The target is a DUF3219 domain-containing protein from Bacillales, possibly a single domain of it. Its site combines a strand available for backbone pairing with a neighbouring helix and loops.

Target sequence: MAEELILDGHTIKLDDYEESLMDGLRKLSVRFQVTSEEYHDIAVLLYKETFQVSVPERNLLFEGKIVQYFTSLTNLYQEGQTGDYYLTLLEIAGEGSQK

Starting minibinder, 88 residues: NNMLEVTLIFLFMGPDREATLRDVHELIFDIFDEFKYVRGFSLEVELDKERQILTIIVKSEEATEELRRRIIREVKRLARKYGFEALN

Every structure and every effect on binding described here comes from computation, with nothing measured in a laboratory.

The binder's second strand pairs with the target strand running from I66 to T74. Its first helix lies across target Y39, A43, L46 and Y47, reaching the target loops at E49 and L76. Each round makes one or more swaps in the baseline, the best design so far.

How would you classify the effect of V45Y on affinity: enhancing, neutral or detrimental?

Prediction: Strongly detrimental. Binder V45, in the second strand, makes a backbone hydrogen bond with target T71. Tyrosine keeps it, hydrogen-bonds to target Y69 and presses against Y69, T71 and L73, but binder I28 loses its contact with target L73. The large ring may gain its contacts at the expense of the helix's fit.

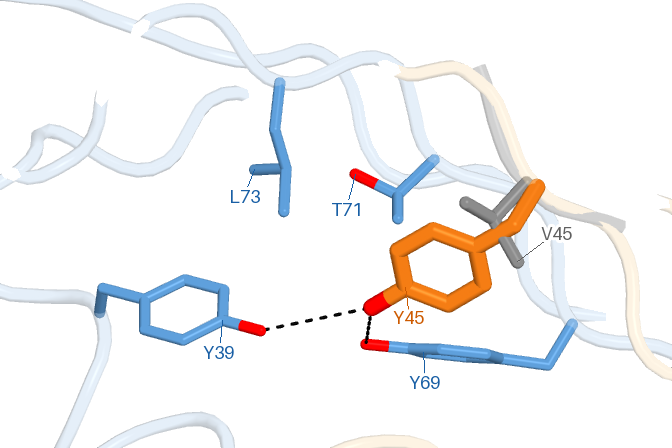
V45Y is shown with the old side chain in gray, the new one in orange, and target Y39, Y69, T71 and L73 in blue. These views use one predicted model apiece and draw its polar contacts as dashes; the text follows the consensus of the predictions, so the two can differ.

Would the E44F variant bind better or worse than the baseline?

Prediction: Worse. Both side chains at this strand position rest against target F70 and S72, and binder F32 gains a contact with target Y77. These contacts do not explain the drop.

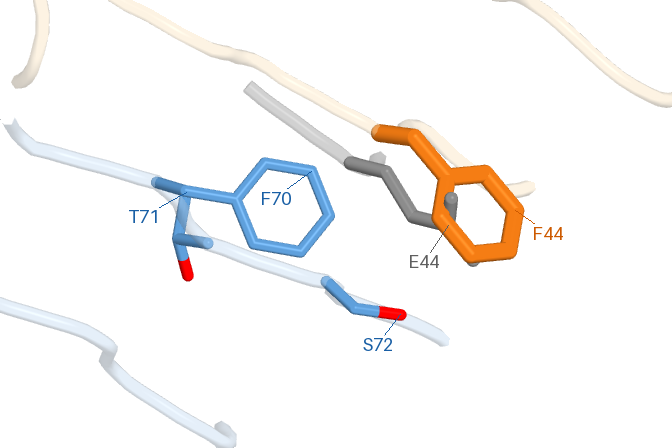
E44F is shown beside target F70, T71 and S72.

With S42I+E46T+L47F, is binding tightened or loosened?

Prediction: Loosened, by the look of it. Along the binder's strand, I42 only grazes target T74, where serine sat closely, and T46 gives up glutamate's hydrogen bond to target Q68 and its packing against F70. Binder F47 keeps the backbone bond to target Y69, while binder I28 loses target L73. The lost contacts plausibly matter, but no single swap can be blamed.

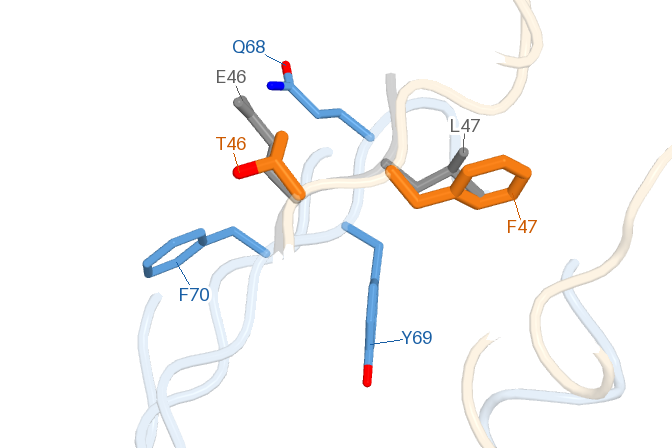
E46T and L47F are shown with target Q68, Y69 and F70.

Suppose you are deciding whether to order L21N. Does it bind better or worse than the baseline?

Prediction: Worse; binding drops. Binder L21, in the first helix, nestles among target L46, E49, I66 and Y69. Asparagine adds hydrogen bonds to target E49 and the L46 backbone but leaves I66, and binder H25 switches its hydrogen bond from target Y47 to Y85. Polar bonds seem a poor substitute for leucine in this largely hydrophobic patch.

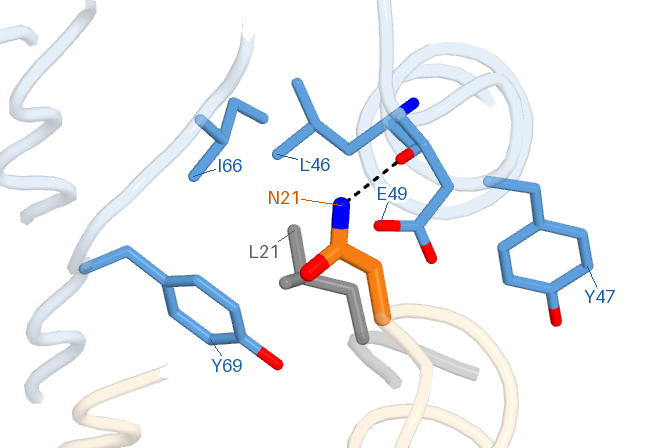
L21N is shown among target L46, Y47, E49, I66 and Y69.

Does S42L bind less well than the baseline?

Prediction: No, about as well. Leucine at this strand position touches target T74 as serine does, and its extra bulk finds no new partner.

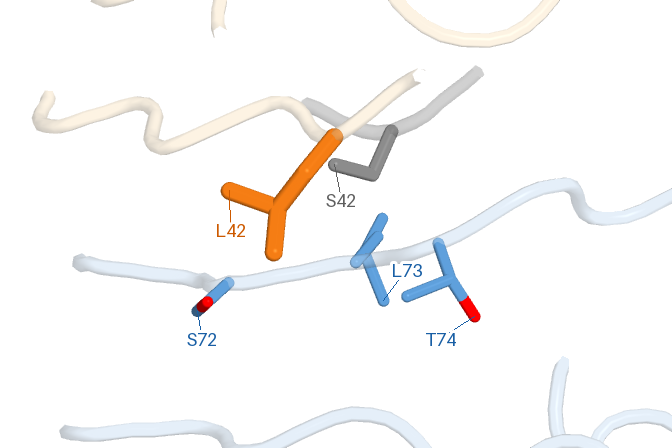
S42L is shown near target S72, L73 and T74.

Is K36I+E44Y+K49Y enhancing, neutral or detrimental for affinity?

Prediction: Strongly detrimental. In the baseline, binder loop residue K36 touches target Y77, strand residue E44 meets target F70 and S72, and loop residue K49 forms a salt bridge with target E49. The variant cannot be placed reliably on the target, so its contacts are unknown. Removing the bridging charge is one possible cause.

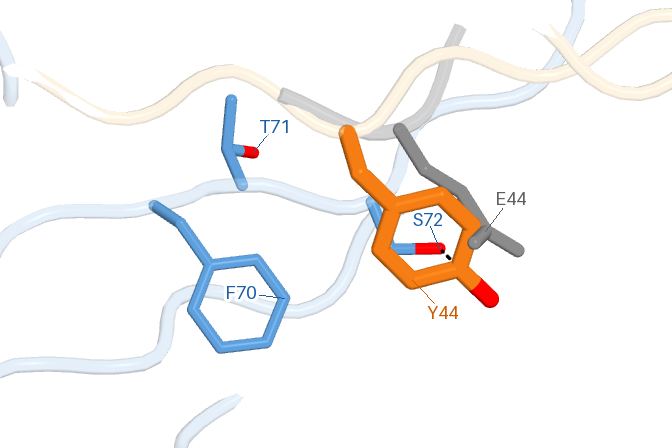
E44Y is shown with target F70, T71 and S72.

Would K49Q bind better or worse than the baseline?

Prediction: Far worse. Glutamine preserves this loop position's backbone bond and packing with target V67, but a neutral hydrogen bond replaces the salt bridge to target E49. With so little else changing, the positive charge appears to be what matters.

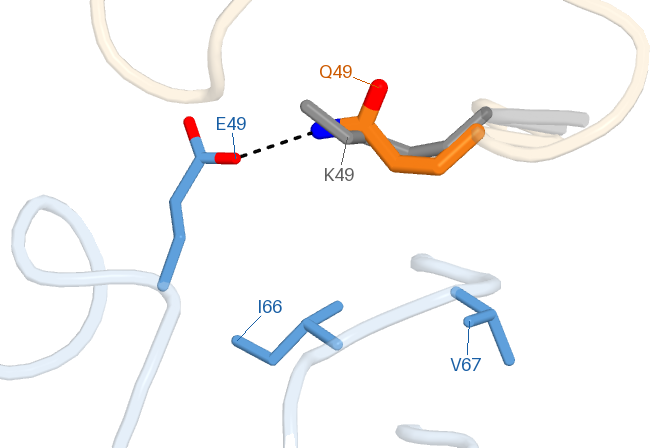
K49Q is shown beside target E49, I66 and V67.

With R22M, does binding tighten or loosen?

Prediction: Seemingly neither. Arginine and methionine both lean from the first helix onto target Y47, suggesting that a long side chain serves here with or without a charge.

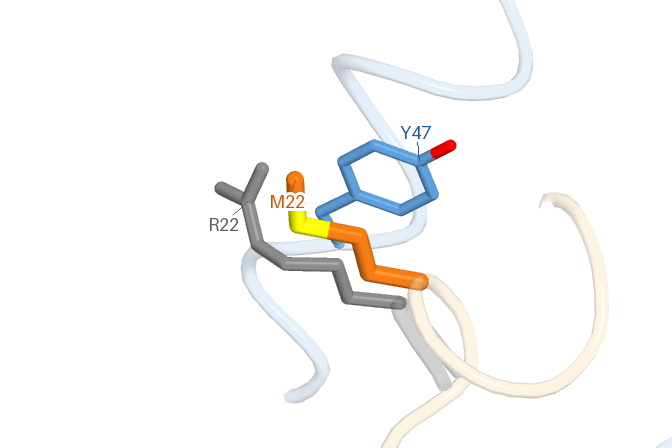
R22M is shown next to target Y47.

If you ordered E50I, should you expect better or worse binding than the baseline?

Prediction: Better; binding improves. Binder E50, in the loop after the strand, only brushes target M22 and V67. Isoleucine settles against that valine, probably suiting its nonpolar surface better than a carboxylate does. E50I joins the baseline.

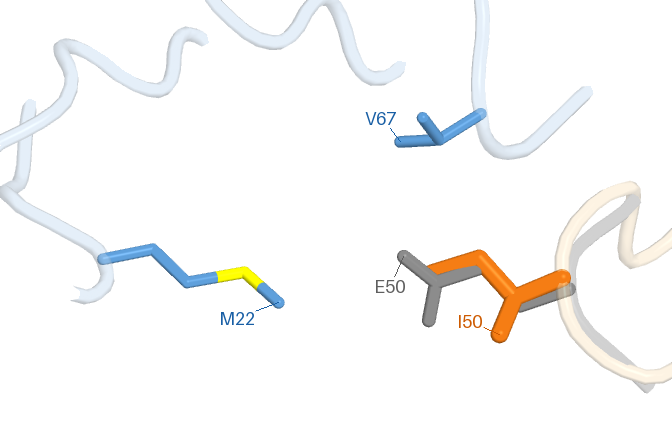
E50I is shown with target M22 and V67.

Does K49G bind less well than this new baseline?

Prediction: Yes, much less well. Glycine retains the backbone bond to target V67 but loses both the packing there and the salt bridge to target E49. As with glutamine, the missing charge is a likely cause, and a more flexible loop may add to the cost.

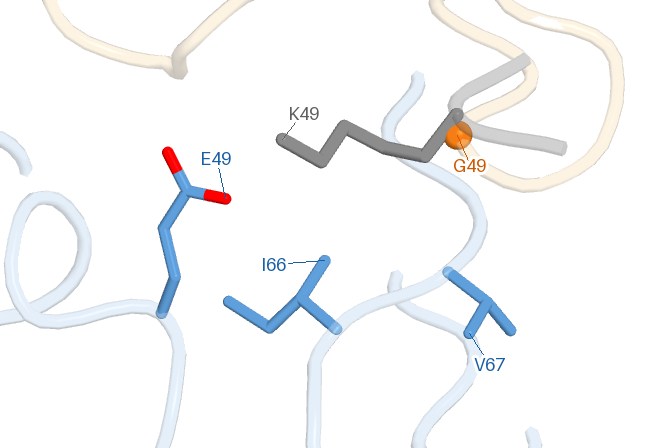
K49G is shown near target E49, I66 and V67.

How would you classify T20I+V24W+L43A: enhancing, neutral or detrimental?

Prediction: Strongly detrimental. Binder loop position 20 loses its faint touch on target E49, while A43 keeps the strand's backbone bond to target L73. In the helix, W24 reaches beyond valine's partner, target Y69, to T71 and Y85. Binder L21 meanwhile loses target E49 and I66 and meets Y47. The bulky tryptophan may displace the helix, though this round cannot separate the swaps.

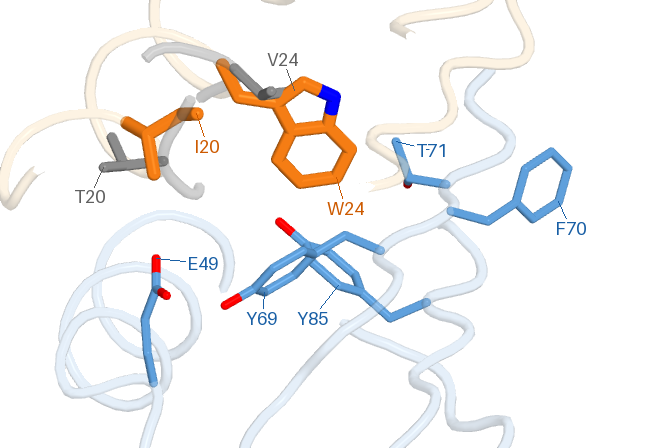
V24W and T20I are shown with target E49, Y69, F70, T71 and Y85.

Would E46D bind better or worse than the baseline?

Prediction: Better. Aspartate keeps this strand position's hydrogen bond to target Q68 and its contact with F70, but no longer packs against Q68, and binder V24 loses target Y69. The contacts alone do not explain the gain; perhaps a shorter side chain gives up less freedom to make the same bond. E46D is carried forward with E50I.

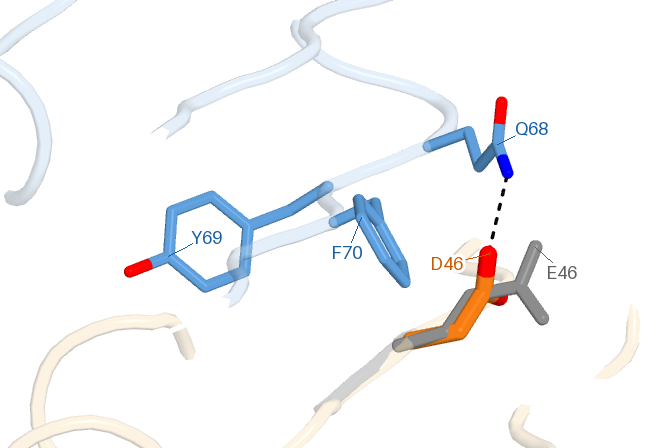
E46D is shown beside target Q68, Y69 and F70.

With L47F, is binding tightened or loosened?

Prediction: Loosened greatly, it appears. The strand keeps its backbone bond to target Y69, and phenylalanine adds packing against that residue. Binder V45 and K49 also gain contact with target T71 and E49, respectively. Nothing in these changes accounts for so large a loss.

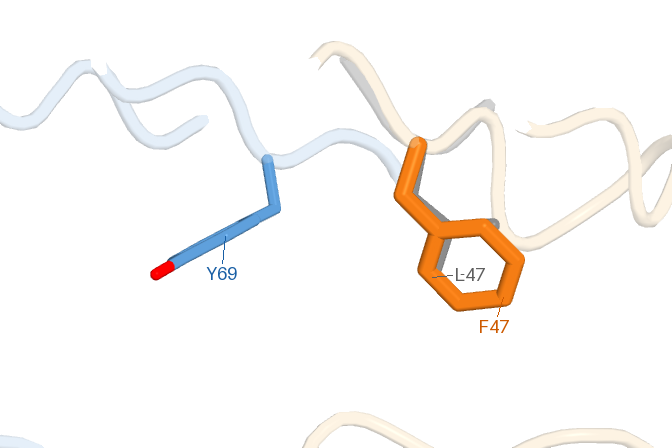
L47F is shown next to target Y69.

Say you are considering an order for F41L. Does it bind better or worse than the baseline?

Prediction: Neither, it's about the same. Both residues at this strand position merely skim target T74 and N75, so the side chain probably contributes little.

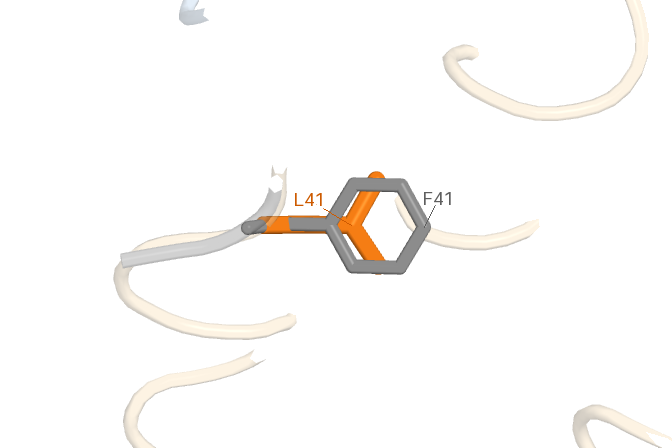
F41L is shown with no target residue close enough to be drawn.

Does F32I bind less well than the baseline?

Prediction: No, about as well. Binder F32, in the first helix, lies against target L73, T74 and L76. Isoleucine touches target Y77 instead, and binder F29 loses target L76. This end of the site seems to tolerate more than one hydrophobic arrangement.

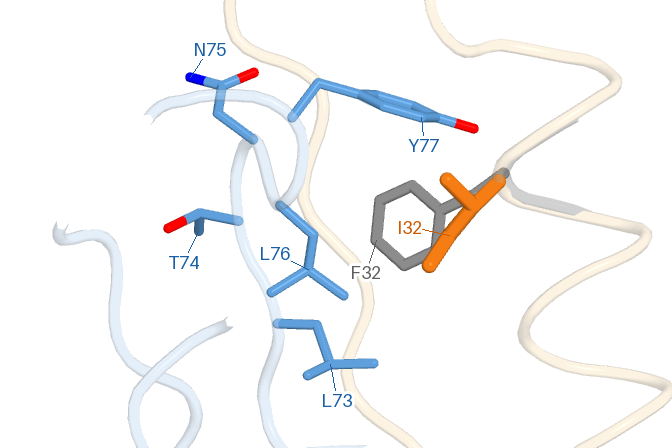
F32I is shown with target L73, T74, N75, L76 and Y77.

Is the effect of L47T on affinity enhancing, neutral or detrimental?

Prediction: Strongly detrimental. Threonine holds the strand's backbone bond to target Y69 and adds packing there, so the contacts leave the loss unexplained. One possibility is that this side chain also has to fit its neighbours within the binder.

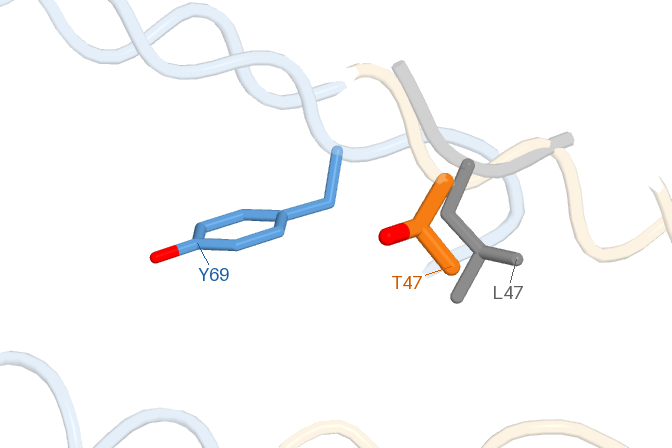
L47T is shown beside target Y69.

Would H25I+F29E+L47F bind better or worse than the baseline?

Prediction: Better. In the binder's helix, I25 gives up histidine's hydrogen bond to target Y47 and contact with Y39, and lies against target A43, L46 and Y47, a surface suited to a nonpolar side chain. Binder E29 trades phenylalanine's contact with target L76 for packing and a hydrogen bond with Y39, whose hydroxyl can donate to a carboxylate. Binder F47 keeps its backbone bond and adds packing on target Y69. Elsewhere, binder V24 regains target Y69, and binder F41 extends the strand pairing to target N75.

Since L47F alone is predicted to be very harmful, the helix swaps may accommodate it or outweigh its cost, but neither can be credited individually. All three are kept.

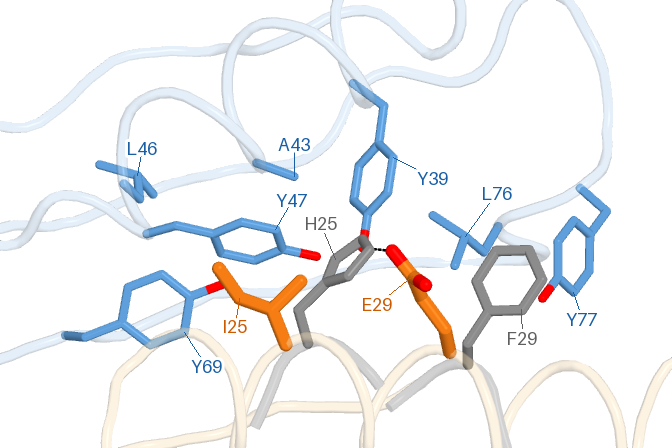
H25I and F29E are shown with target Y39, A43, L46, Y47, Y69, L76 and Y77.

The best design overall carries H25I+F29E+E46D+L47F+E50I. Its interface is modelled with confidence, and it is predicted to bind far better than the start.

Final sequence: NNMLEVTLIFLFMGPDREATLRDVIELIEDIFDEFKYVRGFSLEVDFDKIRQILTIIVKSEEATEELRRRIIREVKRLARKYGFEALN

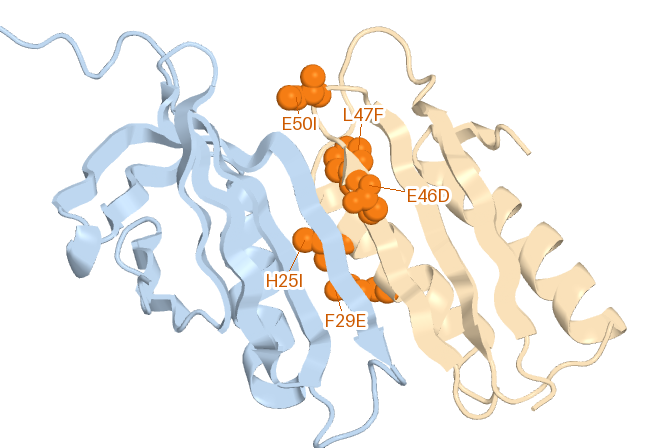
The final complex is shown with the target in pale blue, the binder in pale orange, and side chains that differ from the start as orange spheres.

So what does this target want from a binder? The predictions favor a strand and adjoining loop whose backbone at positions 41, 43, 45, 47 and 49 pairs with target N75, L73, T71, Y69 and V67. Along it, they favor a positive lysine at 49 for target E49, a short aspartate at 46 for target Q68, and a hydrophobic isoleucine at 50 for target V67. On the helix, they favor leucine at 21 for the patch around target I66 and Y69. Isoleucine at 25 and glutamate at 29, facing the target helix, are favored as a set with phenylalanine at 47.

Binder positions 22, 32, 41 and 42 tolerate the single swaps tried. The predictions disfavor removing the charge at 49, putting polar asparagine at 21, placing aromatic rings at 44 or 45 and possibly 24, and changing 47 alone to phenylalanine or threonine. Several of those variants gain contacts, so added contacts are not enough to expect tighter binding.